The antibody fragment studied here covers a patch of strands and loops on its target, a surface that mixes charged side chains with exposed backbone. The target is an alpha fucosidase A-like C-terminal domain-containing protein from Actinomycetes, possibly just one domain of it.

Target sequence: MLLQSHLGTIDVLPALPGAWEDGSVDGLKARGAFTVGATWRAGDPTEIRLTSAKGGKAVLRHEAFRGEVRVYRDNGRPAGFSTDGDALRLPTRAGVTYRIVPQG

Starting antibody Fv: VH: QVQLVQSGAEVKKPGASVKVSCKGSGYTFTDYVMHWVRQAPGQRLEWIGEIFPKNGDTKYNQKFKGRVTLTVDISASTAYMELSSLRSEDTAVYYCARYQYPTKGTPEDFIWGQGTLVTVSS VL: DVVMTQSPLSLPVTPGEPASISCRSSQSLLYGNTYNVVNWYLQKPGQSPQLLIYGTSYRASGVPDRFSGSGSGTDFTLKISRVEAEDVGVYYCMQSGEDSDTFGQGTKVEIK

This is the structural model for those sequences.
């Protein structure tokens, strides 16, 4: 399972099988008109991409968000965000793609 | 080998305009934001603005907004910075710089052009 | 706008000795309680700036391990453990925030 979206949160890579150590996916739809992609290596996410069609606050979850995380817009500028445990909260602008980069 | 090659030095009078070009090679031009930075003699580096060639989006340092225009010619892989209503304090070396998007394990990086001296004198 | 203030502005050094440059921002540069958007550059005479340190403490590719960066929030430091002759030039800290880049005044490092 590569994406779950319910109760206003987006669970990223919640059940990545061990045989899927490296991979990527794009175009996964989530509630709130978000489109999500992810790249992972050795079972760990290296980049999560979120495109916001309508704007609004996105809430994403993954264990990697407990550590250092960087968030950029597609133009390379940093974007404001907050974390609470494994939850990452991202205010989004309509039409913008965000790159969420766990450092690991 | 990523390279940014800028146009040659310019001498201008106050009130004129200057247009500096920056040709990128060795990478996909539309995938990276192009920044413009200047340095007047004995002064700090000063960010002018940026343009994203993929969609033409720009941001400008408020100090220059209204006098600077950033454009691209995608087919020529070339970015342009035009600065109007030149003053003597606009005498500086002007740089283009390409920004590398960071990913896990891949650092931020700026690739700089060689610089273009613009001299404004009466 | 974020103001970056470097100290000292001039730093004469003896080769083989350490050097330390500080940079203070007018507001916190910490994003998401996890990282700071502070880079360090060296501009050698007649050259374009070169990236030394990104994200406060990470050395750019090819940068010798005598260079190190540290700090958080508003206070940042670049250290050179043993200065070499090729390290002369002007060192800049830079923040890269949501809307702009801002450079410090520069610290000129020169052999005394």
């Amino acid at each position: 399972m590569l994406l779950q979206s319910h109760l206003g949160t987006i669970d990223v890579l919640p059940a990545l099988p061990g045989a899927w150590e490296d991979g990527s996916v794009d175009g996964l739809k989530a509630r709130g008109a978000f489109t999500v992609g992810a790249t992972w290596r050795a079972g760990d996410p290296t980049e999560i991409r979120l495109t916001s069609a309508k704007g609004g606050k996105a809430v994403l979850r993954h264990e990697a968000f407990r550590g250092e995380v960087r968030v950029y817009r597609d133009n390379g500028r940093p974007a404001g965000f907050s974390t609470d445990g494994d939850a990452l909260r991202l205010p989004t602008r309509a039409g913008v793609t965000y790159r969420i980069v766990p450092q690991g | 080998q990523v390279q940014l090659v800028q146009s040659g030095a310019e001498v201008k009078k106050p009130g004129a305009s200057v247009k500096v070009s920056c040709k990128g090679s060795g990478y996909t031009f539309t995938d990276y934001v192009m920044h413009w930075v200047r340095q007047a003699p004995g002064q700090r580096l000063e960010w002018i603005g940026e343009i994203f060639p993929k969609n033409g989006d720009t941001k400008y340092n408020q100090k220059f907004k209204g006098r600077v225009t950033l454009t691209v010619d995608i087919s020529a892989s070339t970015a342009y910075m035009e600065l109007s209503s030149l003053r003597s304090e606009d005498t500086a070396v002007y740089y283009c710089a390409r920004y590398q998007y960071p990913t896990k394990g891949t650092p931020e990086d700026f690739i700089w052009g060689q610089g273009t001296l613009v001299t404004v004198s009466s | 706008d974020v103001v970056m203030t470097q100290s000292p502005l001039s730093l004469p050094v003896t080769p083989g000795e350490p050097a330390s440059i500080s940079c203070r921002s007018s507001q916190s540069l910490l994003y998401g309680n996890t990282y700071n958007v502070v880079n360090w550059y060296l501009q050698k005479p007649g050259q374009s700036p070169q990236l030394l340190i990104y994200g406060t403490s990470y050395r750019a590719s090819g940068v010798p391990d005598r260079f190190s960066g540290s700090g958080s929030g508003t206070d940042f430091t670049l250290k050179i453990s043993r200065v070499e002759a090729e390290d002369v030039g002007v060192y800049y800290c830079m923040q890269s925030g949501e809307d702009s880049d801002t450079f410090g005044q520069g610290t000129k490092v020169e052999i005394k």

Binder residues are marked HC (heavy chain) or LC (light chain), and unmarked ones belong to the target. Numbering runs sequentially along each chain. All structures and outcomes come from computational prediction, with nothing measured in an experiment. Each trial mutates the template, meaning the best design so far, and is compared with it.

Problem: HC Lys104, in CDR-H3, rests against the target's Thr46. What does proline in its place do?

Solution: Predicted binding is about the same, and the template stays. Proline only grazes Thr46, suggesting that this contact contributes little.

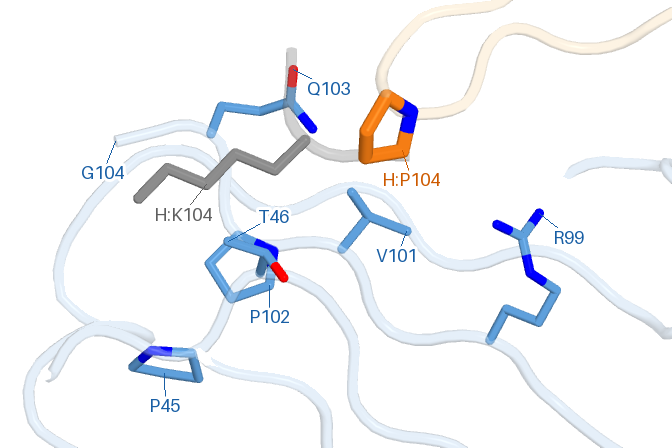
Proline in place of HC Lys104 near Thr46 and Gln103, with the old side chain gray, the new one orange and target residues blue. In every panel, a dashed line is a polar contact in that particular model; the text follows the consensus of the predictions, so the two can differ.

Problem: In CDR-H1, HC Val33 packs against Asn75. How does alanine fare there?

Solution: Predicted binding is stronger, making this the template. Alanine hardly reaches Asn75, while CDR-H3 gains contact with Val101 and loses some packing on Tyr72, Gly76 and Arg99. The smaller residue may let the loops resettle, but the contacts do not clearly explain the gain.

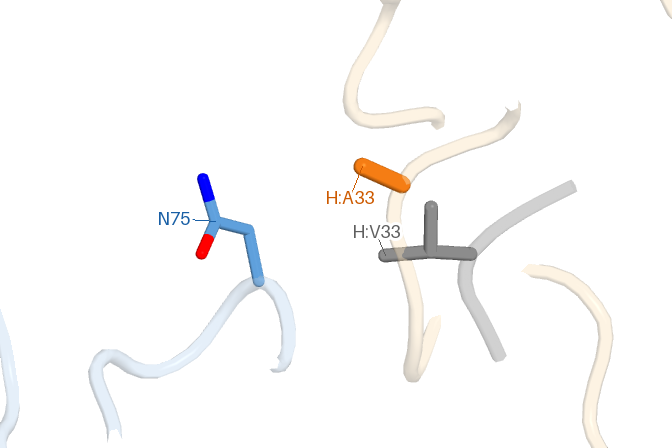
Alanine in place of HC Val33, beside Asn75.

Problem: HC Thr103 lies against Tyr72 and Val101, and LC Glu98 in CDR-L3 brushes Arg77. What if they become arginine and tryptophan, respectively?

Solution: The pair is dropped, as predicted binding is far weaker. Arginine forms a salt bridge with Glu47 but sits near Arg99, and tryptophan leans on Arg73 and Arg93. Adding positive charge and removing negative charge may both suit this arginine-rich surface poorly.

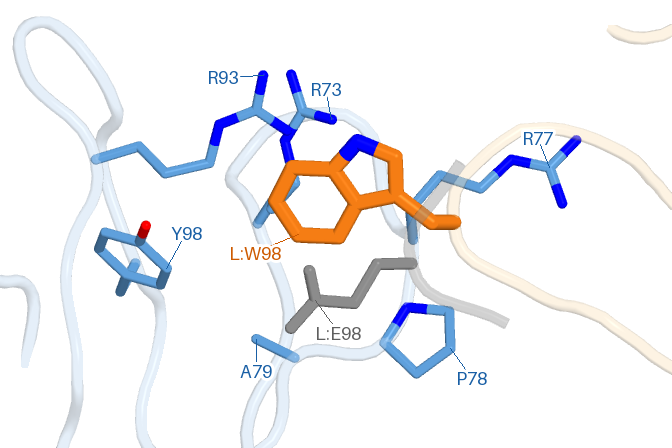
Tryptophan in place of LC Glu98, with Arg73, Arg77 and Arg93.

Problem: LC Tyr58 in CDR-L2 lightly touches Glu68 and Arg70, and LC Asp99 in CDR-L3 skims Arg77. What follows from leucine in place of the first and serine in place of the second?

Solution: Weaker predicted binding leaves the template unchanged. Leucine keeps only a faint contact with Arg70, and serine with Arg77. Losing either the ring or the negative charge could be responsible.

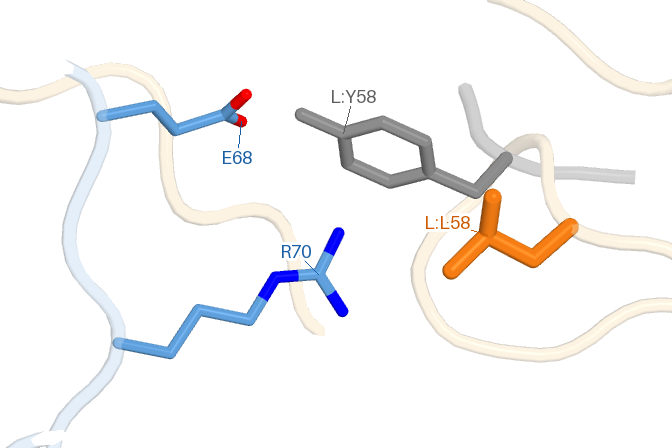
Leucine in place of LC Tyr58, near Glu68 and Arg70.

Problem: LC Asn33 in CDR-L1 hydrogen-bonds to Thr83, while framework residue LC Tyr54 has no lasting target contact. What about tyrosine in place of LC Asn33, with tryptophan in place of LC Tyr54?

Solution: Predicted binding hardly moves, so neither is kept. Tyrosine merely skirts Gly80, Phe81 and Ser82, and tryptophan settles against Arg70. The new packing may offset the lost hydrogen bond.

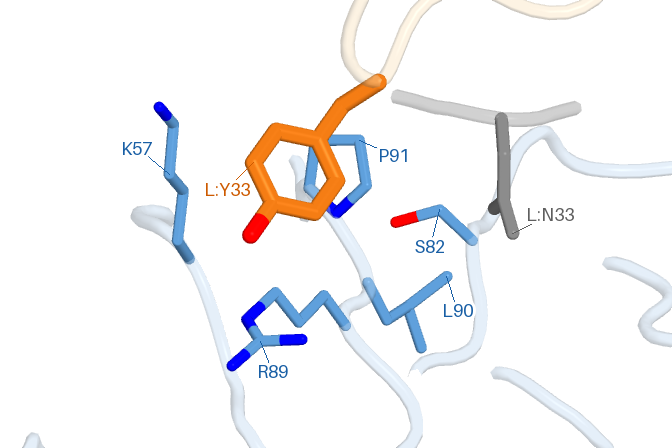
Tyrosine in place of LC Asn33 near Ser82 and Arg89, with the old binder overlaid on the new pose.

Problem: HC Tyr101, in CDR-H3, leans on Tyr72. What happens with glycine in its place?

Solution: Binding is predicted to be weaker, and tyrosine stays. Glycine makes no stable contact, although HC Pro102 now meets Tyr72 and Arg99. Removing the ring probably costs packing and loosens the loop.

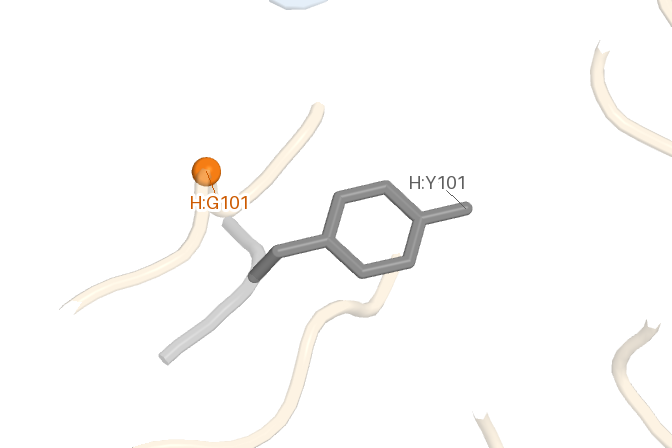
Glycine in place of HC Tyr101, with the old binder overlaid on the new pose and no target residue near enough to draw.

Problem: HC Tyr101 packs against Tyr72, and LC Tyr35 in CDR-L1 has no consistent partner. How does the design respond to phenylalanine and tryptophan in their respective places?

Solution: Predicted binding strengthens, and both enter the template. Phenylalanine meets Arg99, while tryptophan nestles among Arg70, Val71, Tyr72, Pro78 and Phe81. HC Glu108 also gains bonds to Arg70 and Tyr72. The broad indole ring plausibly fills this patch, though the trial cannot separate the mutations.

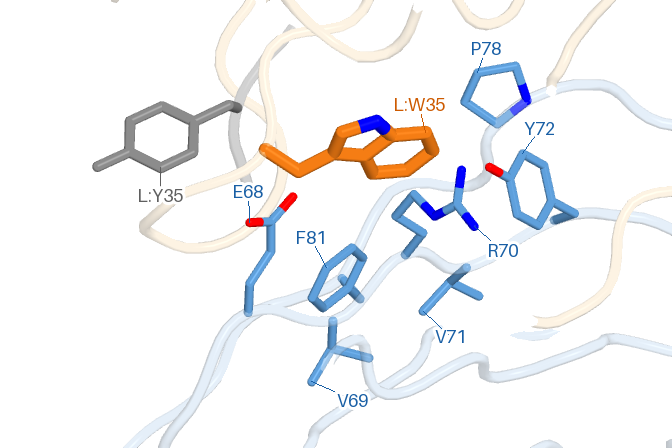
Tryptophan in place of LC Tyr35 among Arg70, Tyr72, Pro78 and Phe81, with the old binder overlaid on the new pose.

Problem: HC Phe101 rests on Arg99, and LC Val38 in CDR-L1 makes no regular target contact. What comes of tyrosine in place of HC Phe101, with leucine in place of LC Val38?

Solution: This becomes the template, with stronger predicted binding. Tyrosine packs against Asn75 and Gly76 and hydrogen-bonds to their backbone, while leucine stays off the target. The hydroxyl may help, but so may an indirect effect of leucine on CDR-L1.

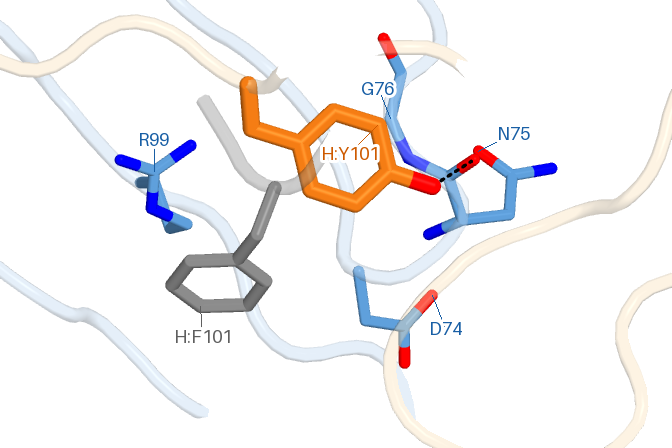
Tyrosine in place of HC Phe101, with Asn75, Gly76 and Arg99.

Problem: HC Tyr101 bonds to Asn75 and Gly76, and LC Trp35 occupies the patch around Tyr72 and Pro78. What if glycine replaces that tyrosine and glutamate the tryptophan?

Solution: Predicted binding is much weaker, so both rings stay. Glycine loses touch with the target, glutamate scarcely reaches Arg70, and the backbone hydrogen bond between LC Gly32 and Phe81 disappears. Stripping packing from both chains at once is the likely cause.

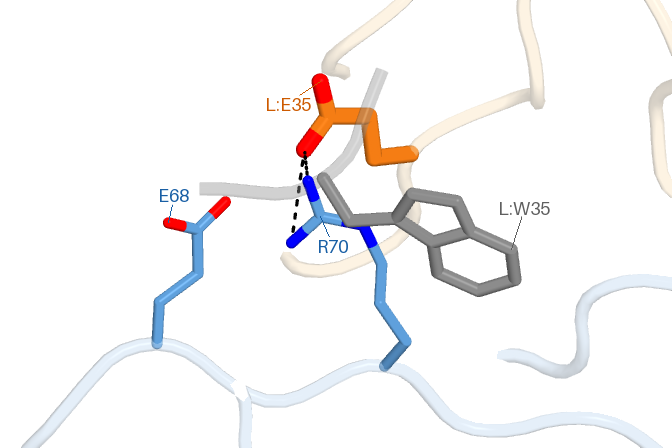
Glutamate in place of LC Trp35 near Glu68 and Arg70, with the old binder overlaid on the new pose.

Problem: LC Trp35 reaches from Arg70 to Phe81, and the backbone of LC Ser100 in CDR-L3 bonds to Arg77. What do tyrosine and threonine do in their respective places?

Solution: They weaken predicted binding and are set aside. Threonine keeps the backbone bond, but tyrosine packs only against Arg70, which makes the smaller ring the likelier cause.

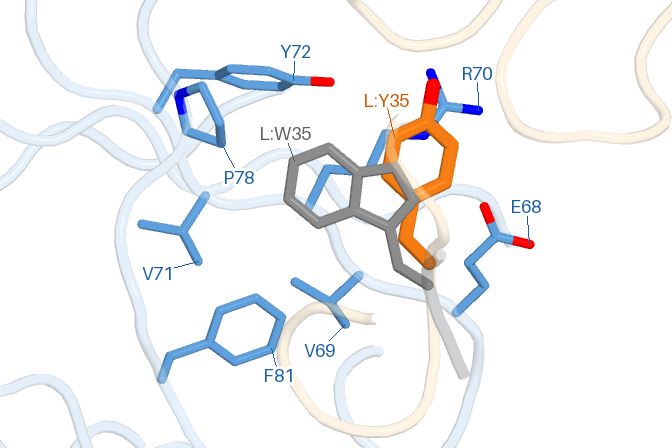
Tyrosine in place of LC Trp35, with Arg70, Tyr72 and Phe81.

Problem: HC Phe52 in CDR-H2 covers Asp74 and Asn75, and LC Asn33 hydrogen-bonds to Thr83. What results from asparagine in place of HC Phe52 and glycine in place of LC Asn33?

Solution: Far weaker binding is predicted, and the template stands. Neither new residue holds a contact, and LC Thr34 slips off Glu68. The losses at separate sites may add up.

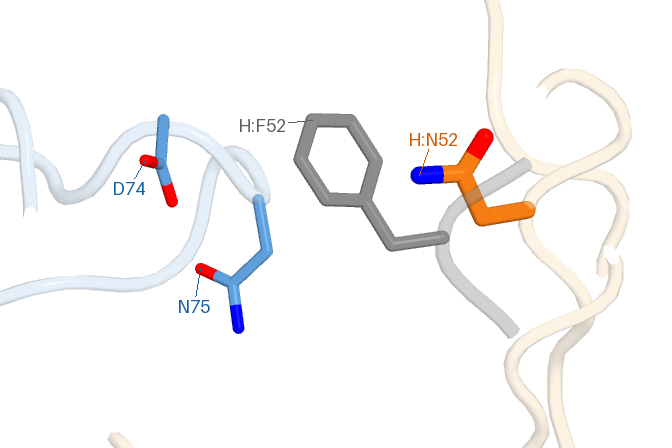
Asparagine in place of HC Phe52, beside Asp74 and Asn75.

Problem: HC Tyr101 engages Asn75 and Gly76, and LC Ser100 bonds to Arg77. How do arginine in place of the former and isoleucine in place of the latter compare?

Solution: Predicted binding is weaker, so neither carries forward. Isoleucine preserves the backbone bond, whereas arginine gives up the tyrosine's contacts and lies near Arg99, where repulsion probably adds to the cost.

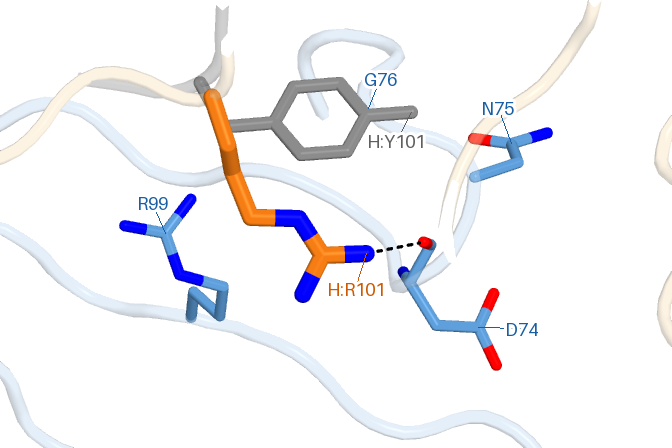
Arginine in place of HC Tyr101, with Asn75, Gly76 and Arg99.

Problem: HC Glu108 in CDR-H3 hydrogen-bonds to Tyr72, part of the patch under LC Trp35. What if tyrosine takes the place of both binder residues?

Solution: The template holds, since predicted binding weakens. HC Tyr108 packs against Tyr72 and Pro78 and bonds to the Gly76 backbone, but LC Tyr35 retains only Arg70. The lost light-chain packing may outweigh those new contacts.

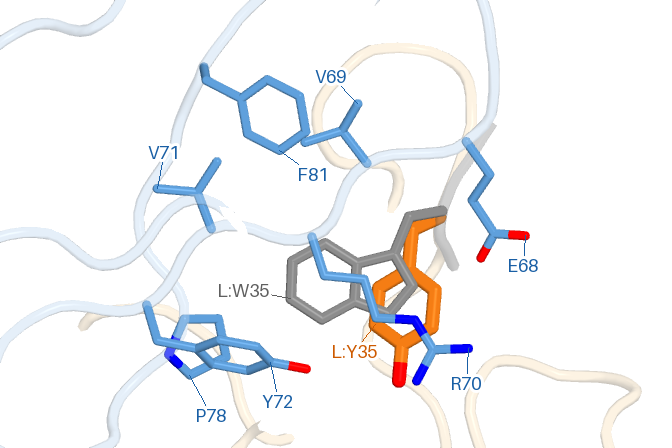
Tyrosine in place of LC Trp35, near Arg70, Tyr72 and Pro78.

Problem: What does glutamine in place of HC Glu108, the hydrogen-bond partner of Tyr72, do alone?

Solution: Predicted binding is essentially unchanged, and glutamate stays. Glutamine lies against Tyr72 and bonds to the Gly76 backbone, so a negative charge seems unnecessary here.

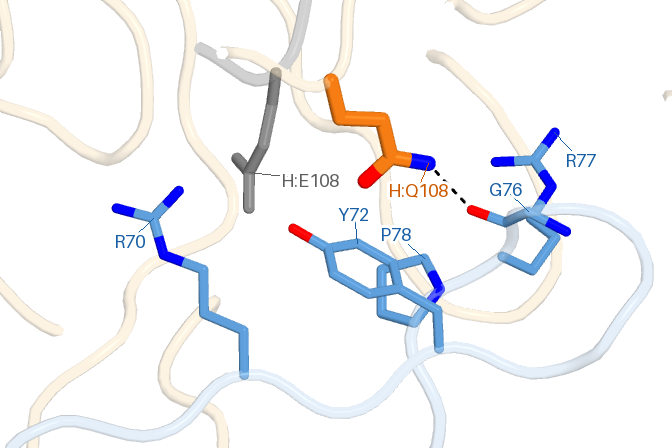
Glutamine in place of HC Glu108, with Tyr72 and Gly76.

Problem: LC Trp35 contacts Arg70, Val71, Tyr72, Pro78 and Phe81. What happens when tyrosine in its place is the only mutation?

Solution: Predicted binding is weaker, and tryptophan is retained. Tyrosine reaches just Arg70, and LC Gly32 loses its bond to Phe81. This isolates the preference for tryptophan, whose larger ring probably both fills the patch and positions the loop.

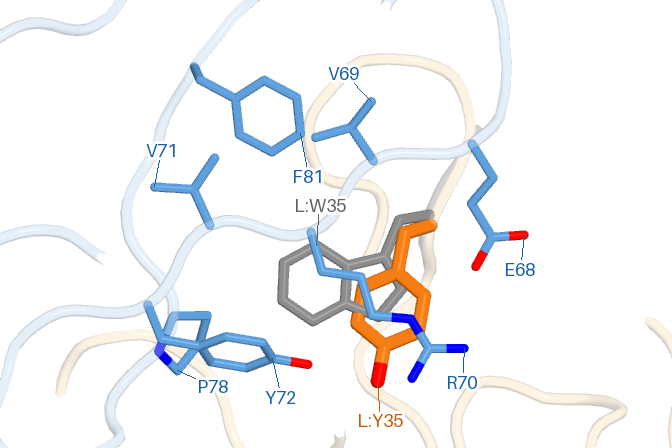
Tyrosine in place of LC Trp35, among Arg70, Val71, Tyr72, Pro78 and Phe81.

Problem: HC Phe52 sits on Asp74 and Asn75, while LC Ser96 in CDR-L3 grazes Arg77 and Pro78. What about tyrosine and phenylalanine in their respective places?

Solution: With predicted binding about level, the template remains. Tyrosine keeps the packing and adds a bond to the Asp74 backbone, and phenylalanine presses on Pro78. Loss of the bond between LC Gly32 and Phe81 may cancel these gains.

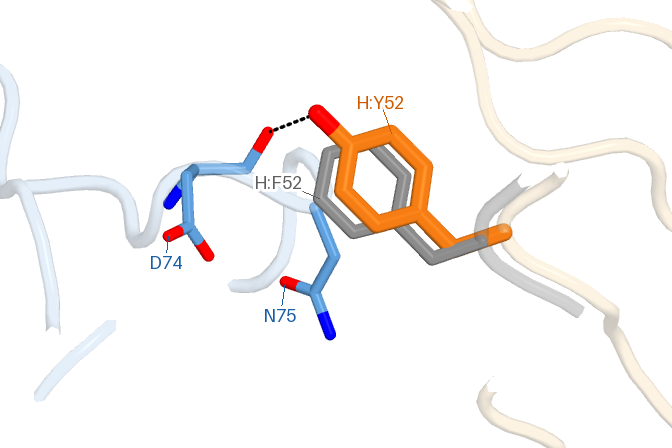
Tyrosine in place of HC Phe52, beside Asp74 and Asn75.

Problem: HC Glu108 bonds to Tyr72, and LC Ser100 to Arg77. What follows from arginine in place of HC Glu108 and aspartate in place of LC Ser100?

Solution: Binding is predicted to be stronger, and both join the template. Arginine packs against Tyr72 and bonds to the Gly76 backbone, despite lying near Arg77. Aspartate keeps the backbone bond to Arg77, and HC Tyr101 now bonds to Glu47 and Arg99. The aspartate may ease repulsion between the arginines, but neither mutation can be credited alone.

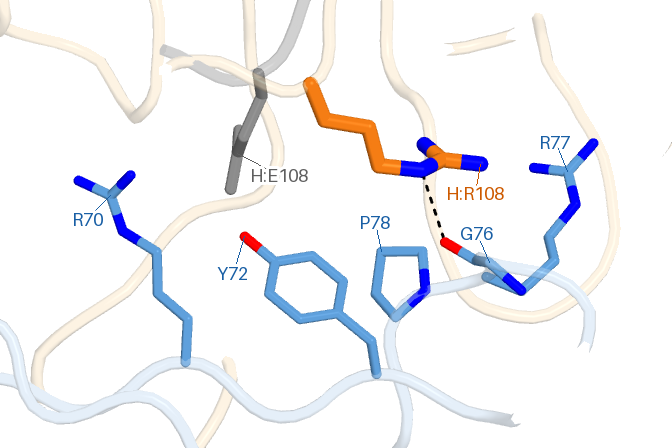
Arginine in place of HC Glu108, with Tyr72, Gly76 and Arg77.

Problem: HC Tyr101 bonds to Glu47 and Arg99, and HC Arg108 contacts Tyr72 and Gly76. How do proline and glycine fare in their respective places?

Solution: Predicted binding is weaker, and the pair is discarded. Proline rests on Gly76, glycine has no lasting contact, and CDR-L1 loses contacts with Glu68 and Phe81. Lost side-chain bonds and altered loop flexibility could both contribute.

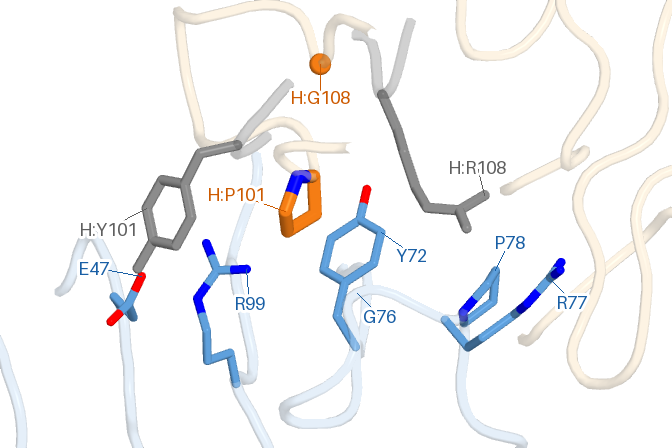
Proline in place of HC Tyr101 and glycine in place of HC Arg108, with Glu47, Tyr72, Gly76 and Arg99.

The best design overall carries HC Ala33, HC Arg108, LC Trp35, LC Leu38 and LC Asp100. Its interface is confidently modelled, and its predicted binding is far stronger than that of the starting design.

Final sequences: VH: QVQLVQSGAEVKKPGASVKVSCKGSGYTFTDYAMHWVRQAPGQRLEWIGEIFPKNGDTKYNQKFKGRVTLTVDISASTAYMELSSLRSEDTAVYYCARYQYPTKGTPRDFIWGQGTLVTVSS VL: DVVMTQSPLSLPVTPGEPASISCRSSQSLLYGNTWNVLNWYLQKPGQSPQLLIYGTSYRASGVPDRFSGSGSGTDFTLKISRVEAEDVGVYYCMQSGEDDDTFGQGTKVEIK

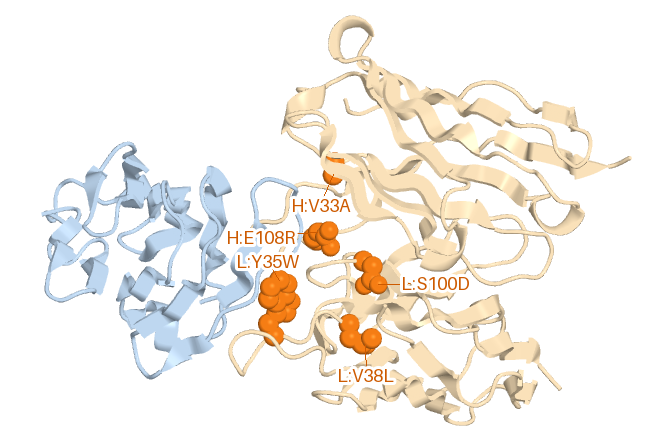
The whole final complex, with the target pale blue, the binder pale orange and side chains that differ from the start as orange spheres.

Against this target, the predictions most clearly favor tryptophan at LC 35, spread across Arg70, Tyr72, Pro78 and Phe81. They also favor tyrosine at HC 101, for packing and hydrogen bonds, and alanine over valine at HC 33. Paired mutations give less direct support to an aromatic ring at HC 52, leucine at LC 38 and aspartate at LC 100, the last alongside arginine at HC 108, where a long polar side chain can reach Tyr72 and Gly76. Around Arg77, the model keeps salt bridges from HC Glu50 and LC Asp101, though no trial tests them.

The predictions argue against shrinking LC Trp35 or removing the aromatic ring at HC 101 and, more tentatively, against placing arginine near Arg99 or taking acidic residues out of CDR-L3.